Interviewer: The target is Hypervirulence associated protein TUDOR domain-containing protein: MKRGDRVSWIYQGKRTFGVITSIGGKRASIKGPSGGTVTRVGSDDDPIVRIKSESTGNAVLKKRSEVKAAPKRR

The starting nanobody, numbered sequentially, is: QVQLQESGGGLVQPGGSLRLSCAASGFTSDDYIMSWVRQAPGEGREWVSSIDSIGGSTYYADSVKGRFTIARDNVKNTLYLLMDSLKSDDTAVYYCARYDVDHGPESWGQGTQVTVSS

In silico complex, binder last:
Amino acid sequence: MKRGDRVSWIYQGKRTFGVITSIGGKRASIKGPSGGTVTRVGSDDDPIVRIKSESTGNAVLKKRSEVKAAPKRR
Amino acid sequence: QVQLQESGGGLVQPGGSLRLSCAASGFTSDDYIMSWVRQAPGEGREWVSSIDSIGGSTYYADSVKGRFTIARDNVKNTLYLLMDSLKSDDTAVYYCARYDVDHGPESWGQGTQVTVSS
């Protein structure tokens, strides 16, 4: 699983897709649309993945274990 | 879908205090950040403060640090902004915003006016 891979997860009962923008580290941050900073902490076994959502365009932070590989779109 | 309603604004003298409230209703994700954002007349929106649902960490803009305190009541699903030592530069419409970190769109309240005038 690497930068540029397409992944999926479940949000509000619906399968949701995005593209990995970075992987790694025990700590990752994003800036929400209102300017607030979101920080999430993972572990060596389950690092934080930064994702760009296909449906919203917004940044998402998930643990690696919380996402699944998804087929590329052409 | 989260609905947000701000209250507690008003007219206050410099050096005074106010407490703003933001009641949240609707969809209840446990993984969110809530923020206060203000907009003075003729200016863009300025981020003021945020609280992260995970761990309860709080963040403040330098312009309000030491004077403002963000807090939440998880039972009432309500966000507070305690404003002390108010200055005329704090005059603005104050908005509550919520970002669902899991993917969601950002929700905004309609704002509450705070006016600091001698």

Designer: Every structure and binding effect here is computed, not measured.

Interviewer: What does I33N in the binder's CDR1 do?

Designer: Computed binding goes down. Isoleucine rests against target G36 and V38, which a short, polar asparagine may cover poorly, though the variant cannot be placed reliably.

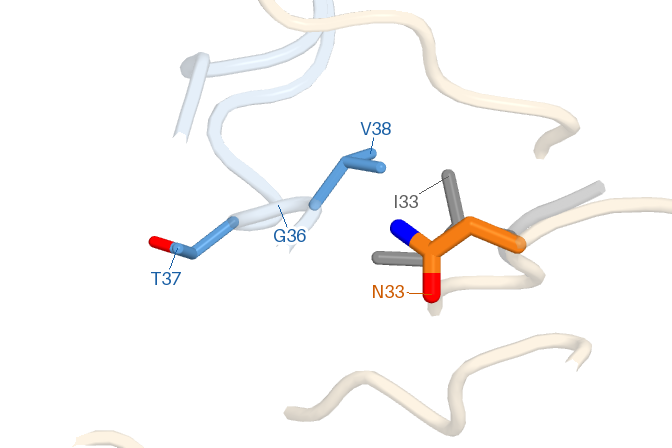
I33N overlaid on the earlier pose near target G36 and V38, with the old side chain gray, the new orange and target residues blue. In every panel, a dashed line is a polar contact in that particular model; the text follows the consensus of the predictions, so the two can differ.

Interviewer: What about D100M with H103I in CDR3?

Designer: A predicted loss, with no dependable pose. Binder D100 hydrogen-bonds to target Y11, and binder H103 to target S55. Hydrophobic replacements presumably forfeit those bonds.

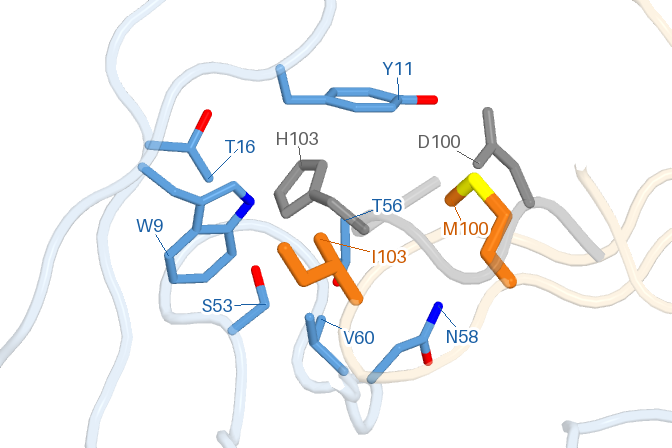
D100M and H103I overlaid on the earlier pose near target W9, Y11 and T56.

Interviewer: And D100I with H103Y?

Designer: Computed binding again goes down, and the placement is uncertain. Tyrosine can hydrogen-bond, but isoleucine cannot replace aspartate's bond to target Y11, a possible weakness of both pairs.

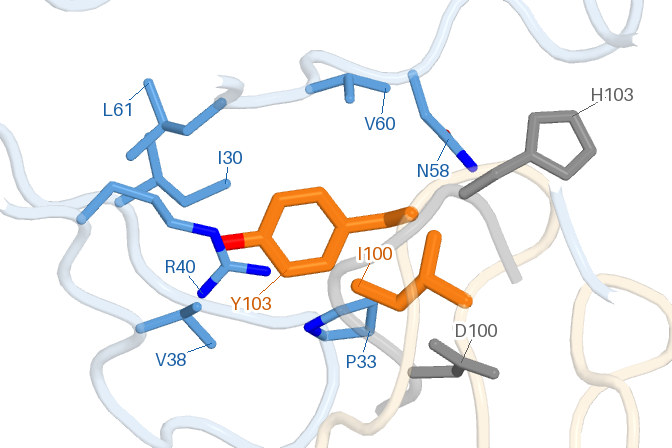
D100I and H103Y, with target V38, N58 and V60.

Interviewer: How does I33F fare with P105S in CDR3?

Designer: It brings a predicted gain and becomes the working design. Phenylalanine keeps the contacts with target G36 and V38, perhaps covering them more fully, although binder V101 leaves target V38. Serine, like proline, only grazes the target. Neither substitution can take sole credit.

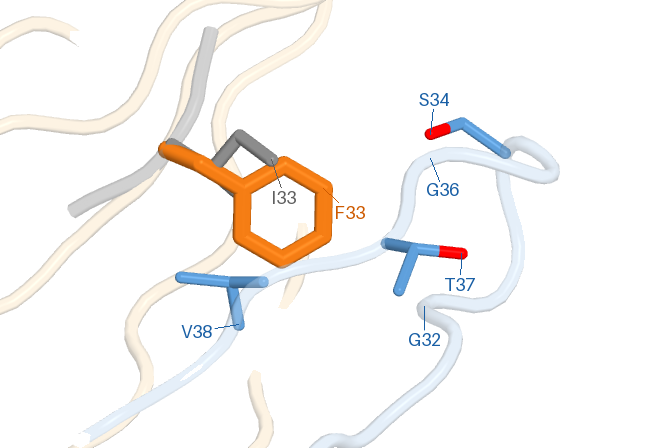
I33F beside target G36 and V38.

Interviewer: What happens with H103D and G104A?

Designer: Computed binding goes down sharply. Both original residues make backbone hydrogen bonds to target T56, and the glycine also to target N58. Added charge or a methyl group might disrupt that close fit, but no reliable pose shows how.

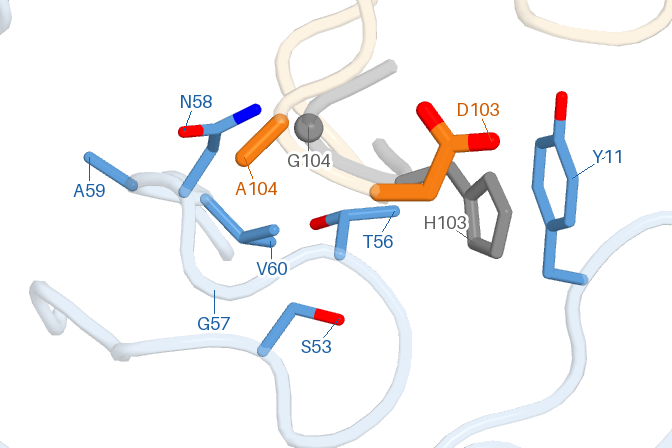
H103D and G104A overlaid on the earlier pose near target T56 and N58.

Interviewer: Suppose H103N comes with I54L and G55T in CDR2?

Designer: Computed binding goes up, and all three enter the working design. Asparagine stays against target Y11 and keeps the backbone bond to T56, trading the bond to target S55 for a backbone bond to S53. Leucine meets target R40 as isoleucine does, threonine makes no lasting contact, and binder V101 regains target V38. A better seated CDR3 is plausible, though the effects are not separated.

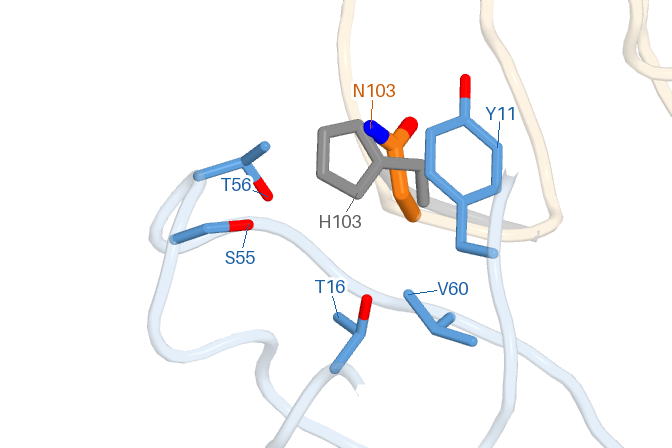
H103N among target Y11, S55 and T56.

Interviewer: What do S29R and D31S do in CDR1?

Designer: They give a predicted loss. The salt bridge from binder D31 to target R40 becomes a hydrogen bond, while the new arginine finds no stable partner. Losing the charge pairing may be the cost.

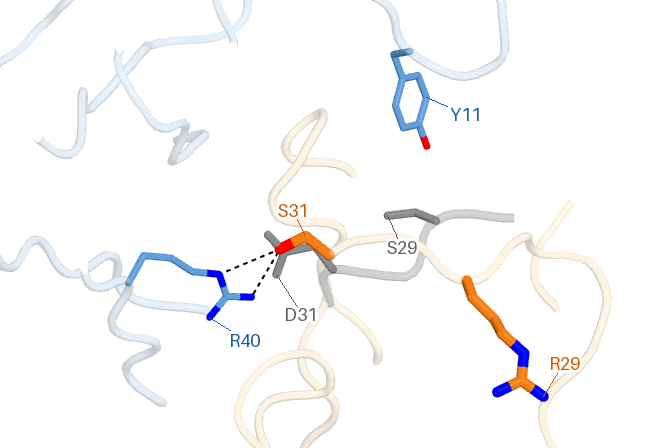
S29R and D31S, with target Y11 and R40.

Interviewer: And Y99A alone, in CDR3?

Designer: A large predicted loss, leaving no trustworthy pose. The tyrosine lies against target I30, G32, P33 and N58 and hydrogen-bonds to the backbone of A59. Alanine has neither ring nor hydroxyl, so it probably removes an anchor.

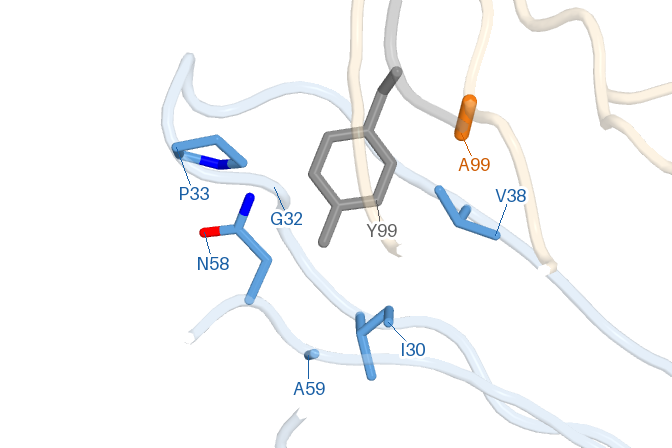
Y99A, with target I30, P33, N58 and A59.

Interviewer: What if F33I accompanies E106M in CDR3?

Designer: Computed binding is about level, so the working design stays. Isoleucine touches target V38 but not G36, and methionine takes over glutamate's contact with target P33. Binder Y99 gains target V38, while framework V37 loses target S34. These shifts may be minor or may cancel.

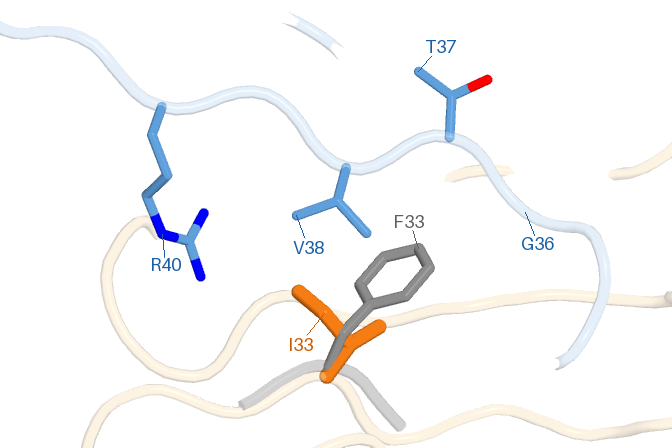
F33I near target G36 and V38.

Interviewer: How about F33Q with Y59N in CDR2?

Designer: Essentially no predicted change, and neither is kept. Glutamine preserves the contacts with target G36 and V38 and bonds to the backbone of T37, so a ring seems optional here. Binder position 59 contributes little contact either way, while binder Y99 and V101 lose their packing against target I30 and L61, respectively.

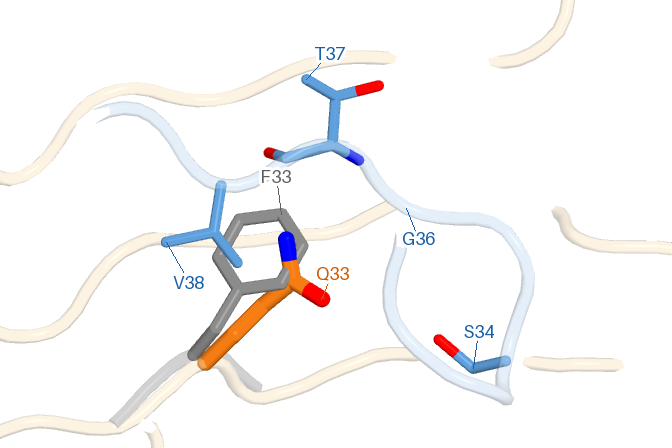
F33Q alongside target G36, T37 and V38.

Interviewer: What comes of Y59S, D102I and E106W together?

Designer: Computed binding goes far down, and the pose is unresolved. Isoleucine cannot form binder D102's salt bridge with target K62, and tryptophan may be too bulky beside target P33. The blame cannot be assigned to one substitution.

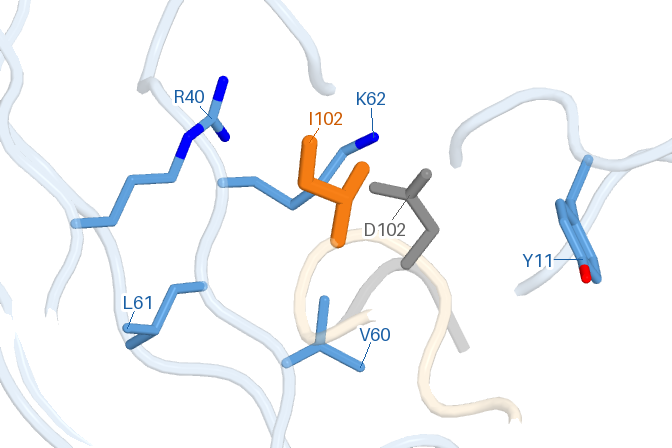
D102I, with target Y11 and K62.

Interviewer: And D102S by itself?

Designer: That is a predicted gain, carried into the working design. Serine retains the backbone bond to target W9 and the contact with Y11, and replaces the salt bridge to target K62 with a hydrogen bond. A small, neutral polar group may satisfy the lysine at a lower cost in shedding water.

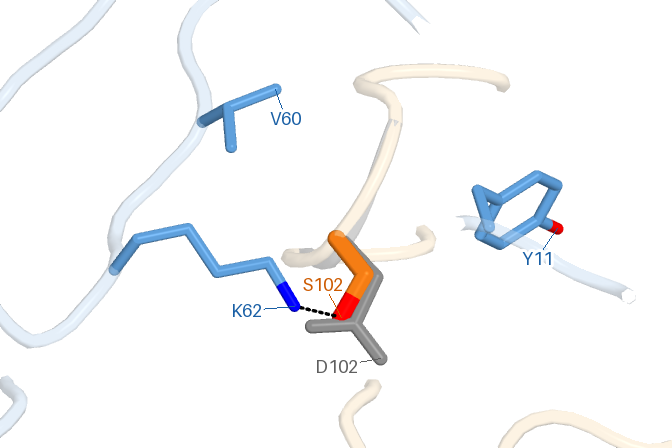
D102S near target Y11, V60 and K62.

Interviewer: Where do S29F, L54I and E106M lead?

Designer: To a large predicted loss. Phenylalanine finds no steady partner, and the other two still meet target R40 and P33, so local contacts explain little. Elsewhere, binder S35 and V37 lose target S34, and binder Y99 loses target I30, while contacts grow around target T37. The interface may have shifted unfavorably.

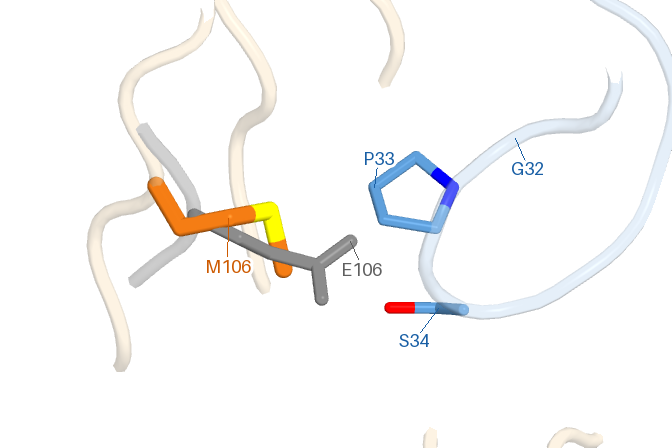
E106M beside target G32, P33 and S34.

Interviewer: What about D100M, V101W and G104T, all in CDR3?

Designer: Computed binding goes down steeply, with no credible placement. The original residues hydrogen-bond to target Y11, L61 and N58, respectively, the latter two through the binder's backbone. Bulkier side chains could keep the loop from lying close enough.

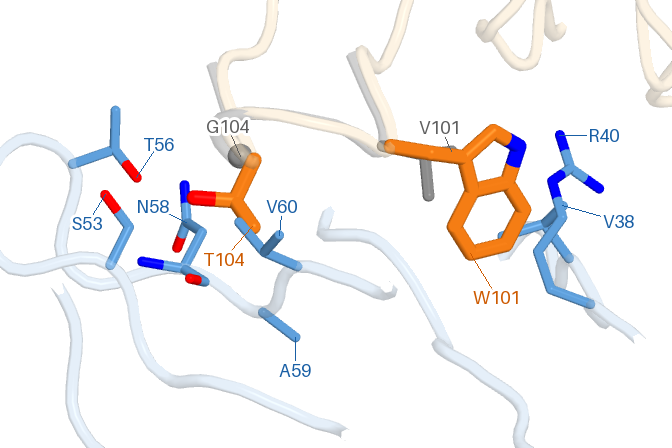
V101W and G104T overlaid on the earlier pose near target V38, N58 and V60.

Interviewer: How does the variant with S102G and N103Y do?

Designer: It shows a predicted loss. Glycine keeps the backbone bond to target W9 but gives up target Y11 and K62. Tyrosine adds packing against target T16, S55 and T56, which may not make up for serine's missing side chain.

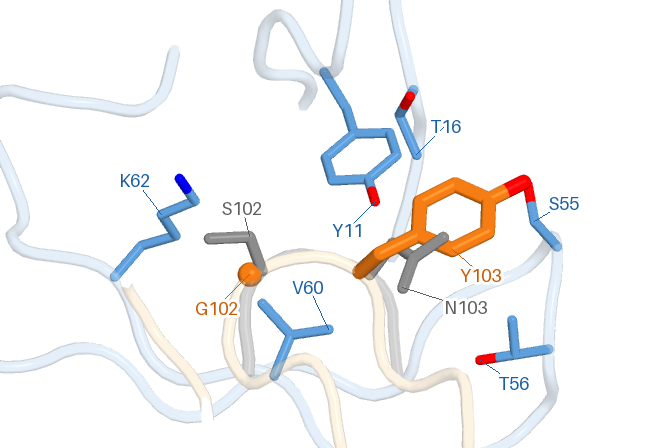
S102G and N103Y among target Y11, T16, T56 and K62.

Interviewer: And S29W, S35H and D100F?

Designer: The predicted loss is large. Histidine in CDR1 exchanges serine's hydrogen bond to target S34 for contact with G36 and T37, and framework V37 and W47 also lose target S34. Phenylalanine only brushes target Y11, where aspartate forms a hydrogen bond, and tryptophan makes no consistent contact. Bulk seems a poor replacement for those polar bonds.

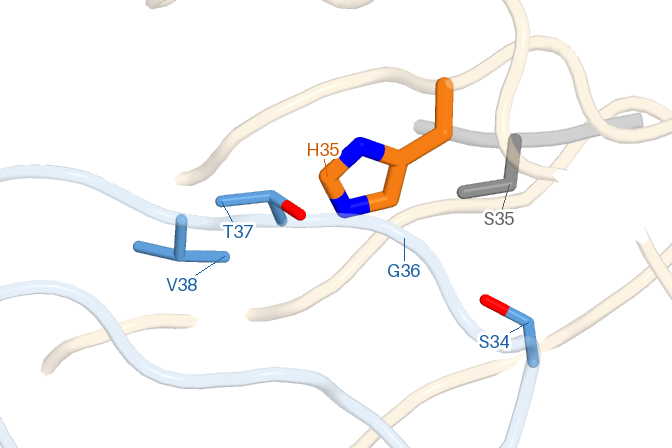
S35H near target S34, G36 and T37.

Interviewer: What does E106R do alone?

Designer: Computed binding goes down heavily. Both side chains rest on target P33, so the contacts don't explain it. Charge reversal is a possible cause, since the target is rich in lysine and arginine.

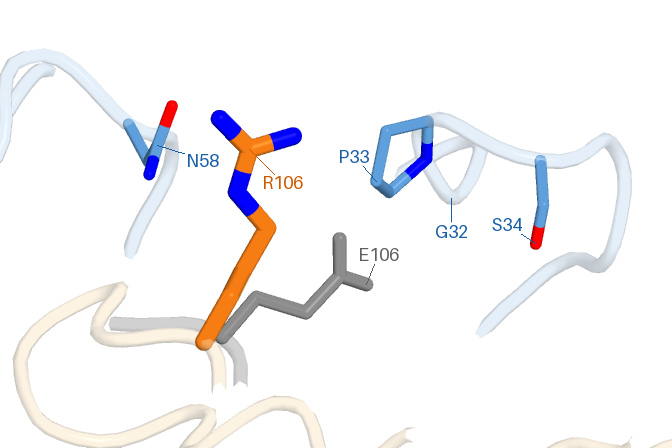
E106R, with target P33, S34 and N58.

Interviewer: And V101L?

Designer: Another large predicted loss. The backbone pairing with target L61 survives, but the side chain moves from target V38 and L61 to I30 and R40. Binder F33 loses target G36, and binder S35 and N103 lose their bonds to target S34 and S53. One extra carbon may be enough to unseat neighboring contacts.

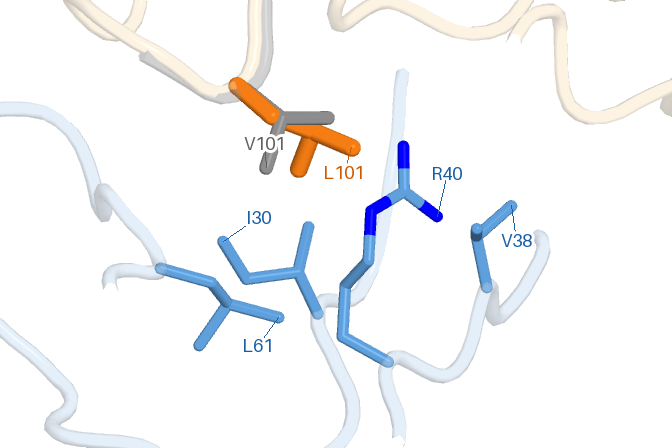
V101L among target I30, V38, R40 and L61.

Interviewer: Which design comes out best overall?

Designer: The working design with I33F, I54L, G55T, D102S, H103N and P105S. It shows a large predicted gain over the start, with moderate confidence in the modelled interface. Its sequence is: QVQLQESGGGLVQPGGSLRLSCAASGFTSDDYFMSWVRQAPGEGREWVSSIDSLTGSTYYADSVKGRFTIARDNVKNTLYLLMDSLKSDDTAVYYCARYDVSNGSESWGQGTQVTVSS

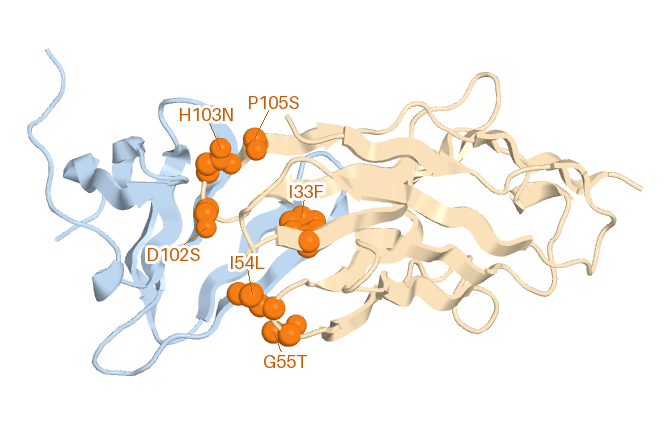
The final complex, with the target pale blue, the binder pale orange and side chains that differ from the start as orange spheres.

Interviewer: So what does this target want from a binder?

Designer: The predictions favor a closely fitted CDR3. That means tyrosine at binder position 99 against target I30, P33 and N58, and a compact valine at 101 against target V38 and L61. Around them, they favor aspartate at 100 for target Y11, serine at 102 for target K62, and asparagine and glycine at 103 and 104 for backbone bonds to target S53, T56 and N58. Of these, only positions 99, 101 and 102 are backed by single substitutions.

Outside that loop, the favored design pairs binder D31 and D52 with target R40, and surrounds target S34 with binder S35, V37, W47 and W108. Binder position 33 needs to cover target V38, as phenylalanine, isoleucine and glutamine all do.

The predictions argue against asparagine at 33, alanine at 99, a larger side chain at 101 and arginine at 106, and against combinations that trade small hydrogen-bonding residues for hydrophobic bulk.